Interviewer: The target is a lactococcin 972 family bacteriocin from Mycetocola, possibly a single domain of it: MQYPAEGGFWQYGFKNAAIRSYYTVNRVHGSTVVLNGSETVRSVDTAPQKKSVAEKPALNYWGNDDAYYYRVL

The starting binder is an antibody Fv, numbered sequentially along each chain: VH: EVKLEESGAELVRPGASVTLSCAASGYFAFYGSMHWVKQPPVGGLEWIGTLNLYNGKTAYNQNFKGRATLTADKSSSTAYMELRSLTSEDSAVYYCTRGVVLFFPDSVTIVLDYWGQGTSVTVSS VL: DIQMTQSPSSLSASLGGKVTITCQSSQDISNRLGWYQHKPGKGPRLLIHYASNLEPDIPSRFSGSGSGRDYSFSISNLEPEDTATYYCLQDRKLPFTFGAGTKLELK

Predicted structure:
């Protein structure tokens, strides 16, 4: 899921004890992670060609219910 | 913080048209899509249609197709809904709301994240 | 059109209690459902997206669950400000459709 149909480059997943969603595209955009349905970290709305960042520290990863997404405005 | 400010109350006669406005303010406020929702005096909410603020494409609820027109003016960050051939059934509060598409790996959803305060339209003879 | 059957139409509940509201769609909506709170004189407020994900700054006493055609929304530890009308909204297919709403009153 690194090259969305909406364009740009999206990296997401668990790495280094955090869930992460990073997006770069030539439109106003953002990215989000949700830990266990209730702990939502939403990036600020981000200018074209800048990387949006959403990160949440997470422990005991395989027991978590993680969601990752991006938005294009 | 995104804010949507709607135009003031309208009193109109049957058969007339009305144009409602929705002015967006705040950081990247006039992006995504603009949706309009009807709340009649009795009953719940009814989705009217959407205007994509990036590409200008529209979609309408069949109940309003042919009578509703959604437009936008980027220079003033204002969206408009024209509703024509009004009847008493159109007496309602009308909301504008910003839509944002959320893209998941295998799915999408659309959220209506900011709402105007509503515009009351009363159609009476 | 996808019909959303929301129940109950109204509720009366005590402070500190718990309520549950349901929405059933006429066909699978694959979690493409949001929950909205509506108070008189204001625009609706998005609480939950994608069936179960809380919006930022929404207290965890609000929750959503479900899949397919059957969805639930719960408020625990009820507070006076929870008095409102609550709606589900499906975005799986156009036209987007709301449930009929549930009016919650605290006693």
């Amino acid at each position: 899921m690194q090259y969305p149909a909406e364009g740009g480059f999206w990296q997401y997943g668990f790495k280094n004890a955090a869930i992460r969603s990073y997006y770069t595209v030539n439109r106003v955009h953002g990215s989000t992670v949700v830990l266990n349905g209730s702990e939502t970290v939403r990036s600020v709305d981000t200018a074209p060609q800048k990387k949006s960042v959403a990160e949440k520290p997470a422990l005991n990863y395989w027991g978590n219910d993680d969601a990752y997404y991006y938005r294009v405005l | 913080e995104v804010k949507l400010e709607e135009s003031g109350a309208e009193l109109v006669r049957p058969g007339a048209s009305v144009t409602l406005s929705c002015a967006a303010s705040g950081y990247f406020a006039f992006y995504g899509s603009m949706h309009w929702v009807k709340q009649p005096p009795v009953g719940g909410l009814e989705w009217i249609g959407t205007l994509n603020l990036y590409n200008g494409k529209t979609a309408y609820n069949q109940n309003f197709k042919g009578r509703a027109t959604l437009t936008a003016d980027k220079s003033s960050s204002t969206a408009y809904m024209e509703l024509r051939s009004l009847t008493s059934e159109d007496s309602a509060v009308y909301y504008c709301t910003r839509g944002v598409v959320l893209f998941f790996p295998d799915s999408v959803t659309i959220v209506l994240d900011y709402w105007g305060q509503g515009t009351s339209v009363t159609v009476s003879s | 059109d996808i019909q959303m059957t929301q129940s109950p139409s109204s509720l009366s509940a005590s402070l500190g209690g718990k309520v549950t509201i349901t929405c059933q769609s006429s066909q699978d909506i694959s979690n493409r459902l949001g929950w909205y709170q509506h108070k008189p004189g204001k625009g609706p407020r998005l609480l939950i997206h994608y069936a179960s994900n809380l919006e930022p700054d929404i207290p965890s006493r609000f929750s959503g669950s479900g899949s397919g055609r059957d969805y639930s929304f719960s408020i625990s530890n009820l507070e006076p400000e929870d008095t409102a009308t609550y709606y589900c909204l499906q975005d799986r297919k156009l036209p987007f459709t709301f449930g009929a709403g549930t009016k919650l009153e605290l006693k």

Where do they meet?

Designer: The heavy-chain loops cover the target strand around Y69 and Y70 and loop residues such as V28, D45 and L73. Light-chain CDR-L2 lies along target G37 to R42. Every structure and outcome here is computed, and none reflects a measured affinity.

Interviewer: Take heavy-chain Y31→F/F104→V. Y31, in CDR-H1, rests on target V28 and L73, and F104, in CDR-H3, on Y69.

Designer: The calculation strongly disfavors this mutant and finds no reliable binding pose. Losing either the hydroxyl or the ring against Y69 could be responsible.

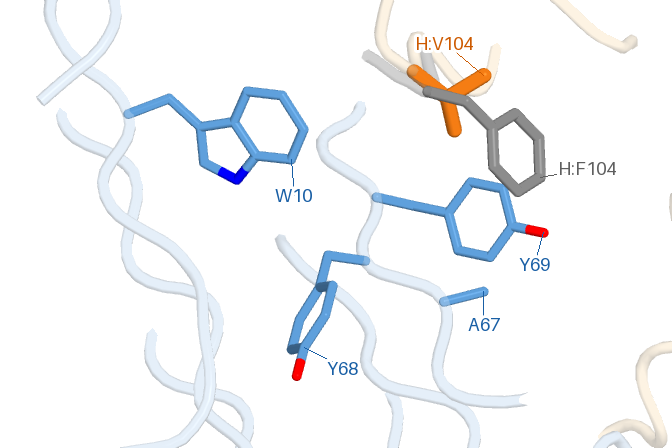
Heavy-chain F104→V near target W10, Y68 and Y69, with the old side chain gray, the new one orange and target residues blue. In every panel, a dashed line is a polar contact in that particular model; some don't hold up in repeat predictions, and the text doesn't count them.

Interviewer: What about heavy-chain Y54→G/light-chain L54→R? The CDR-H2 tyrosine lies against target R27. The CDR-L2 leucine touches S38, and its backbone hydrogen-bonds to G37 and T40.

Designer: Predicted affinity is much lower, and the placement is uncertain. Glycine leaves nothing to cover R27, while arginine brings charge to a nonpolar side-chain position. Either may contribute.

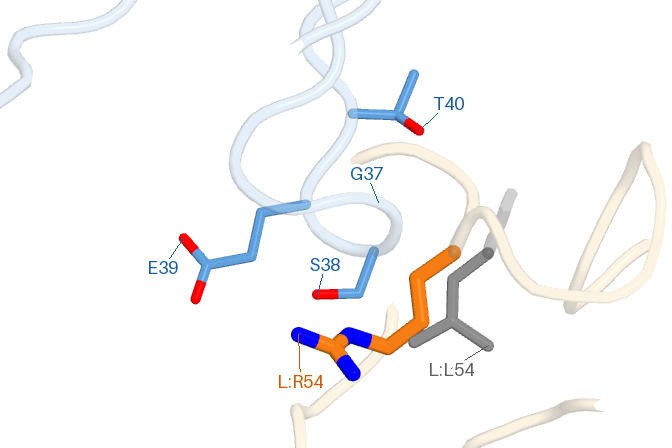
Light-chain L54→R beside target G37, S38, E39 and T40.

Interviewer: And heavy-chain Y54→R/light-chain L54→K, at those same contacts?

Designer: It comes out behind in the prediction. The arginine still touches target R27, but puts like charges together. The lysine keeps the backbone bond to T40, trades the G37 bond for one to S38, and loses the leucine's packing. Both repulsion and lost packing are plausible costs.

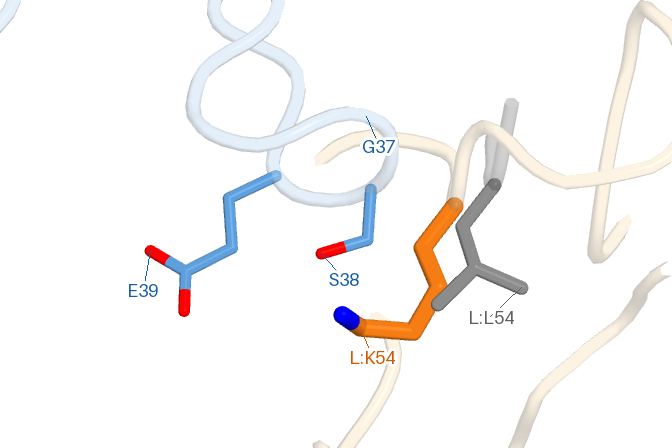
Light-chain L54→K beside target G37, S38 and E39.

Interviewer: In heavy-chain G32→F/R98→K, the CDR-H1 glycine only grazes target L73, and the CDR-H3 arginine just reaches D45.

Designer: The modelled interaction gets far weaker, with no dependable pose. A ring may not fit where glycine sits, or lysine may serve D45 less well. The starting design remains the current lead.

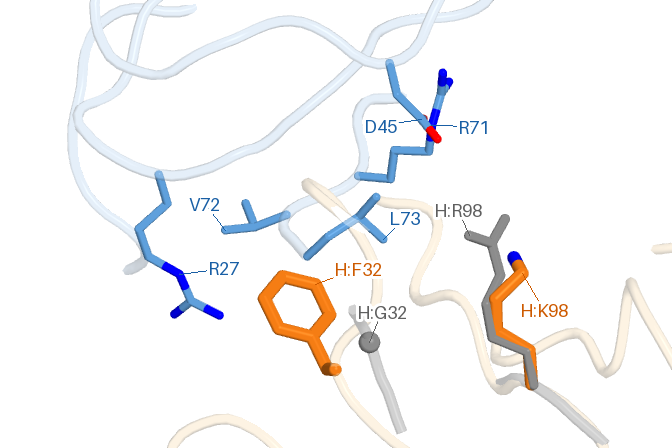
Heavy-chain G32→F/R98→K, overlaid on the earlier design's pose, near target R27, D45 and L73.

Interviewer: How does heavy-chain F103→Y fare? This CDR-H3 ring sits against target E6 and Y70, and its backbone pairs with that of Y70.

Designer: The calculation favors it, so it becomes the current lead. The contacts are unchanged and don't explain the gain, though a hydroxyl may suit the surroundings of acidic E6.

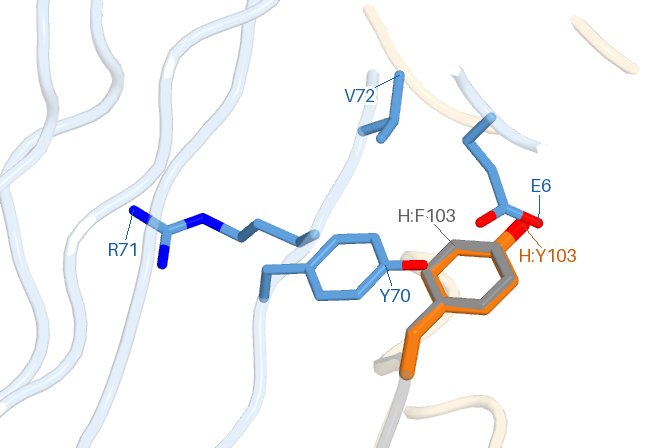
Heavy-chain F103→Y with target E6, Y70 and V72.

Interviewer: Suppose that tyrosine, against E6 and Y70, is shortened by heavy-chain Y103→V.

Designer: Predicted affinity is lower. Valine holds on to Y70 but no longer reaches E6. Heavy-chain Y27 and V101 gain contacts with target D45 and V72, respectively, while CDR-L2 loses its hold on V34, G37 and S38. A short side chain seems to let the binder shift.

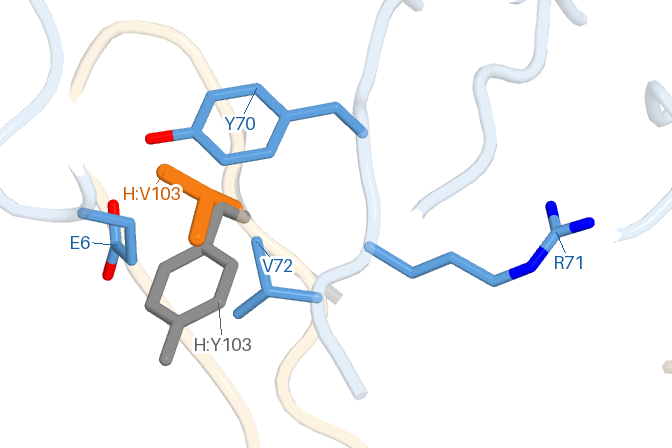
Heavy-chain Y103→V with target E6, Y70 and V72.

Interviewer: Heavy-chain V100, in CDR-H3, nestles against target R71 and L73. What does V100→M do?

Designer: It falls behind the current lead in the prediction. Methionine touches the same residues, and heavy-chain Y27 picks up D45, so no lost contact accounts for it. Perhaps compact valine fits with less cost in flexibility.

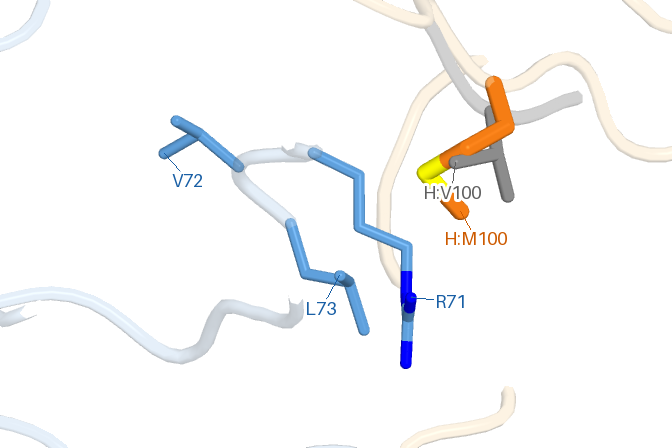
Heavy-chain V100→M against target R71, V72 and L73.

Interviewer: Consider heavy-chain Y103→F/light-chain L94→F. The tyrosine meets target E6 and Y70, while the CDR-L3 leucine has no consistent target contact.

Designer: The modelled interaction gets weaker. F103 keeps those contacts and F94 gains none. That agrees with the earlier preference for tyrosine, although the light-chain replacement could contribute.

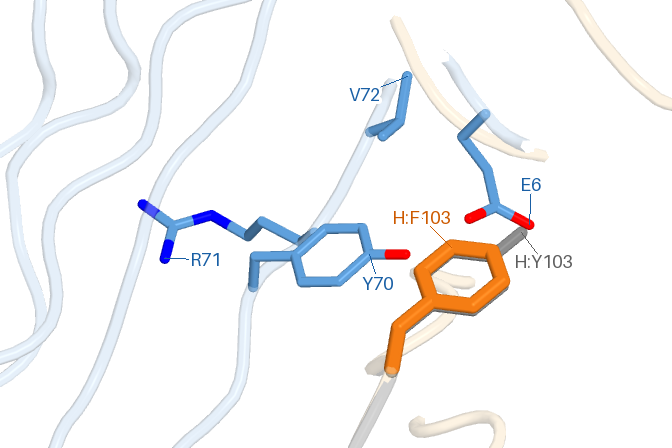
Heavy-chain Y103→F with target E6, Y70 and V72.

Interviewer: And heavy-chain Y54→F/Y103→K, changing the tyrosine on target R27 and the one on E6 and Y70?

Designer: Predicted affinity is about the same, and the current lead stays. F54 still covers R27. K103 keeps the tyrosine's contacts and adds a salt bridge to E6, while light-chain N53 gains a hydrogen bond to Y69. Position 103 may want length and a polar tip more than a ring, though the replacements could offset each other.

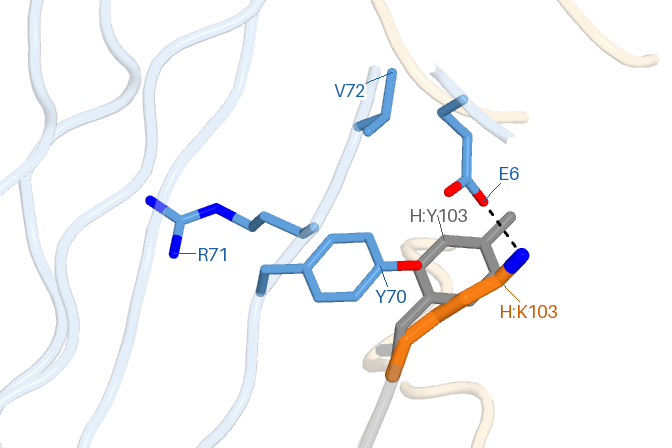
Heavy-chain Y103→K with target E6, Y70 and V72.

Interviewer: Light-chain R32→K/L54→F alters a CDR-L1 arginine with no lasting target contact, and the leucine running beside target G37, S38 and T40.

Designer: This mutant comes out ahead in the prediction, and both replacements enter the current lead. F54 keeps the backbone bonds and lies against G37 as well as S38, and heavy-chain Y103 now touches V72. K32 still makes no stable contact. A flat ring may cover these small residues well, but neither replacement appears alone, so the credit is unresolved.

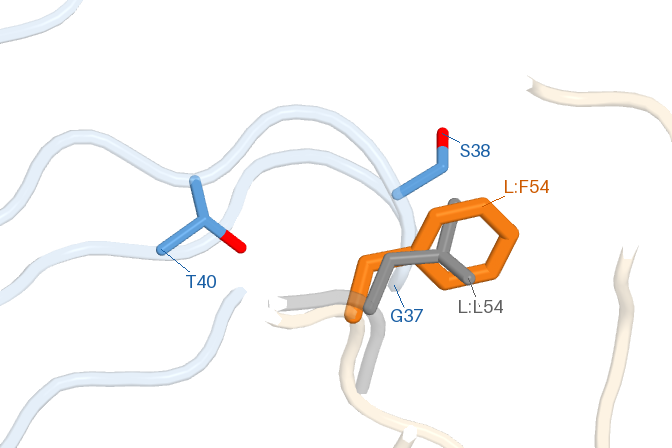
Light-chain L54→F beside target G37, S38 and T40.

Interviewer: In the current lead, light-chain N53 of CDR-L2 only brushes target V34, G37, A67 and Y69. What happens with N53→L?

Designer: Predicted affinity is higher, and the leucine is carried forward. It settles against A67, although light-chain H49 stops packing against Y69. This largely nonpolar patch probably suits a hydrocarbon side chain better than an amide.

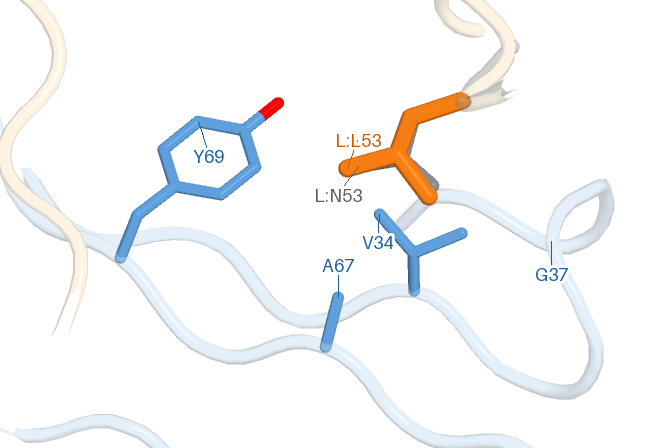
Light-chain N53→L among target V34, G37, A67 and Y69.

Interviewer: That framework histidine hydrogen-bonds to target Y69. What of light-chain H49→I?

Designer: The modelled interaction hardly changes, so histidine stays. Isoleucine gives up the hydrogen bond and leans on Y69 instead, apparently an even trade, since tyrosine offers both a hydroxyl and a nonpolar ring.

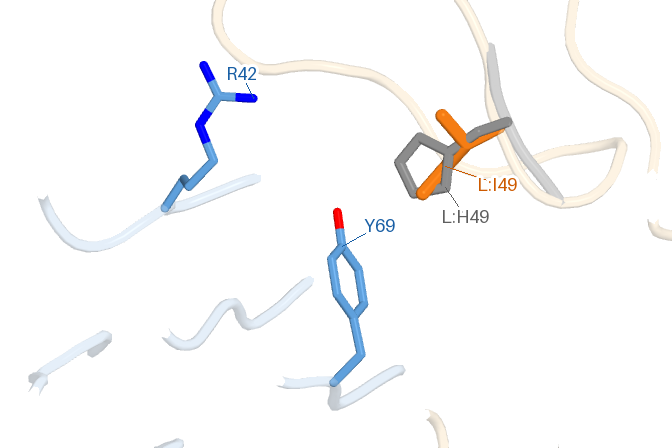
Light-chain H49→I near target R42 and Y69.

Interviewer: How about heavy-chain G32→L, where the glycine has only a glancing contact with target L73?

Designer: It is heavily disfavored by the calculation. Leucine does meet L73, and light-chain H49 regains its packing with Y69. But heavy-chain F28 loses D45 and A47, and Y31 loses V28. The bulk likely displaces CDR-H1, which would also fit the earlier mutant with phenylalanine here.

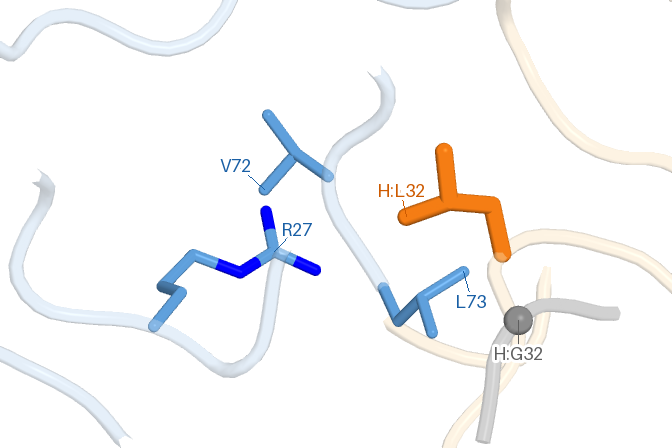
Heavy-chain G32→L near target R27, V72 and L73.

Interviewer: Light-chain L53 rests on target A67. Where does L53→A land?

Designer: Far behind in the prediction. Alanine loses A67 and merely skims G37, and renewed packing of light-chain H49 against Y69 doesn't compensate. Being nonpolar seems insufficient without the reach to fill the space.

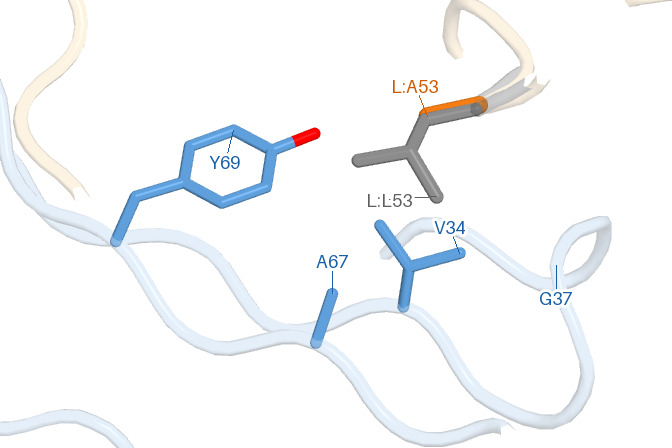
Light-chain L53→A among target V34, G37, A67 and Y69.

Interviewer: Take heavy-chain F28→R/P105→L. The CDR-H1 ring lies across target V28, D45 and A47, and the CDR-H3 proline sits on W10 and Y12.

Designer: Predicted affinity is sharply lower, and no trustworthy pose emerges. The mutant removes both a ring from the target's loops and a proline that may shape CDR-H3, and their effects can't be separated.

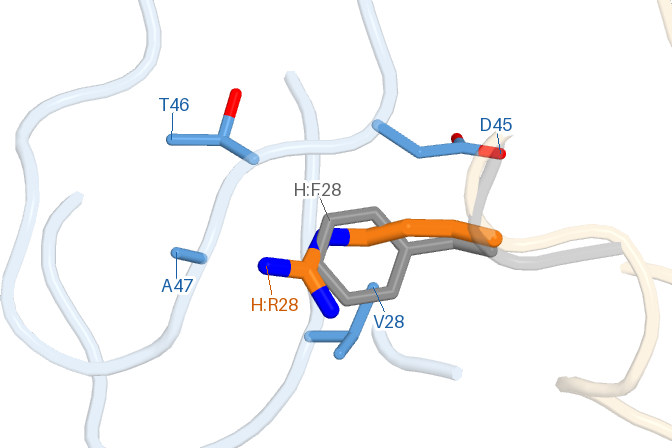
Heavy-chain F28→R near target V28, D45 and A47.

Interviewer: What if the ring against target R27 grows, with heavy-chain Y54→W?

Designer: It comes out roughly level in the prediction, and tyrosine is retained. Tryptophan also lies against R27. Aromatic faces generally pair well with arginine, and the extra size seems to add nothing.

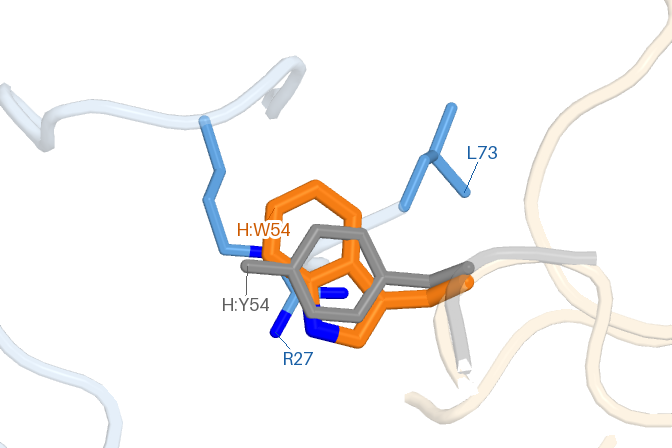
Heavy-chain Y54→W near target R27 and L73.

Interviewer: And heavy-chain F28→R/light-chain S52→D? The phenylalanine covers target V28, D45 and A47, while the CDR-L2 serine scarcely reaches G37.

Designer: The modelled interaction gets much weaker. R28 touches the same residues but forms no salt bridge with D45, and D52 remains marginal at G37. Charge may be costly beside V28 and A47. Both mutants with R28 fare badly, though each carries another replacement.

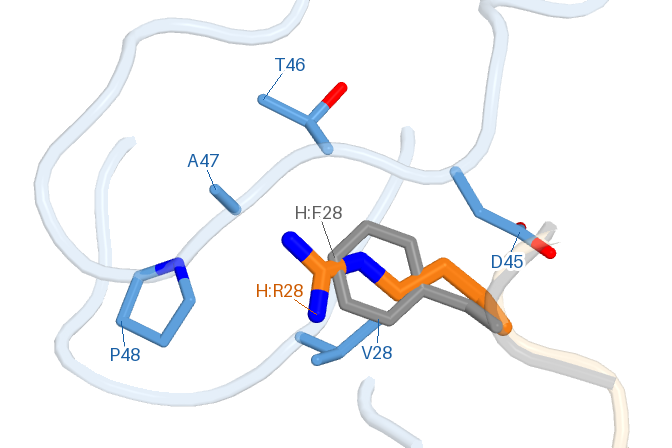
Heavy-chain F28→R near target V28, D45, A47 and P48.

Interviewer: Which design is best overall?

Designer: The one with heavy-chain F103→Y and light-chain R32→K/N53→L/L54→F. Its modelled interface is confident, and it comes out far ahead of the start in the prediction: VH: EVKLEESGAELVRPGASVTLSCAASGYFAFYGSMHWVKQPPVGGLEWIGTLNLYNGKTAYNQNFKGRATLTADKSSSTAYMELRSLTSEDSAVYYCTRGVVLYFPDSVTIVLDYWGQGTSVTVSS VL: DIQMTQSPSSLSASLGGKVTITCQSSQDISNKLGWYQHKPGKGPRLLIHYASLFEPDIPSRFSGSGSGRDYSFSISNLEPEDTATYYCLQDRKLPFTFGAGTKLELK

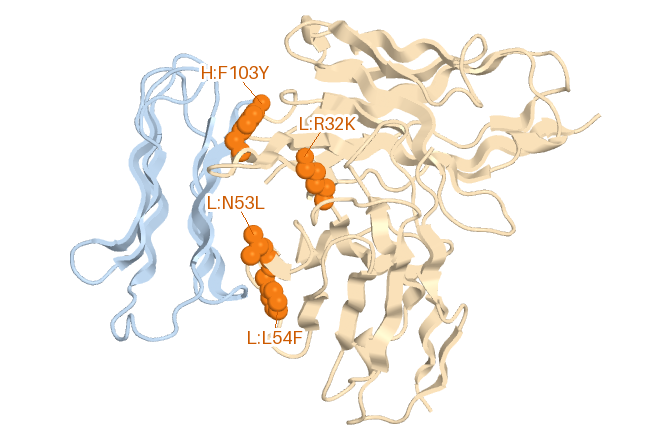
The final complex, with the target pale blue, the binder pale orange and side chains that differ from the start as orange spheres.

Interviewer: So what does this target want from a binder?

Designer: The predictions favor CDR-H3 pairing its backbone with target Y70, with a long, polar-tipped side chain such as tyrosine at heavy-chain 103 near E6. Around it, heavy-chain V100 fits compactly against R71 and L73, L102 and F104 cover Y69, P105 meets W10 and Y12, and R98 forms a salt bridge with D45. The favored designs keep aromatics at heavy-chain 28, 31 and 54 against the target's loops, with glycine at 32.

On the light-chain side, the calculation favors leucine at 53 against target A67 and, less certainly, phenylalanine at 54 over G37 and S38. Light-chain E55 pairs with R42, P56 rests on T40 and R42, and either histidine or isoleucine serves at 49.

The predictions argue against bulk at heavy-chain 32, methionine at 100, and small side chains at heavy-chain 103 or light-chain 53. On the evidence of paired replacements only, they also discourage positive charge at heavy-chain 28 and at position 54 of either chain.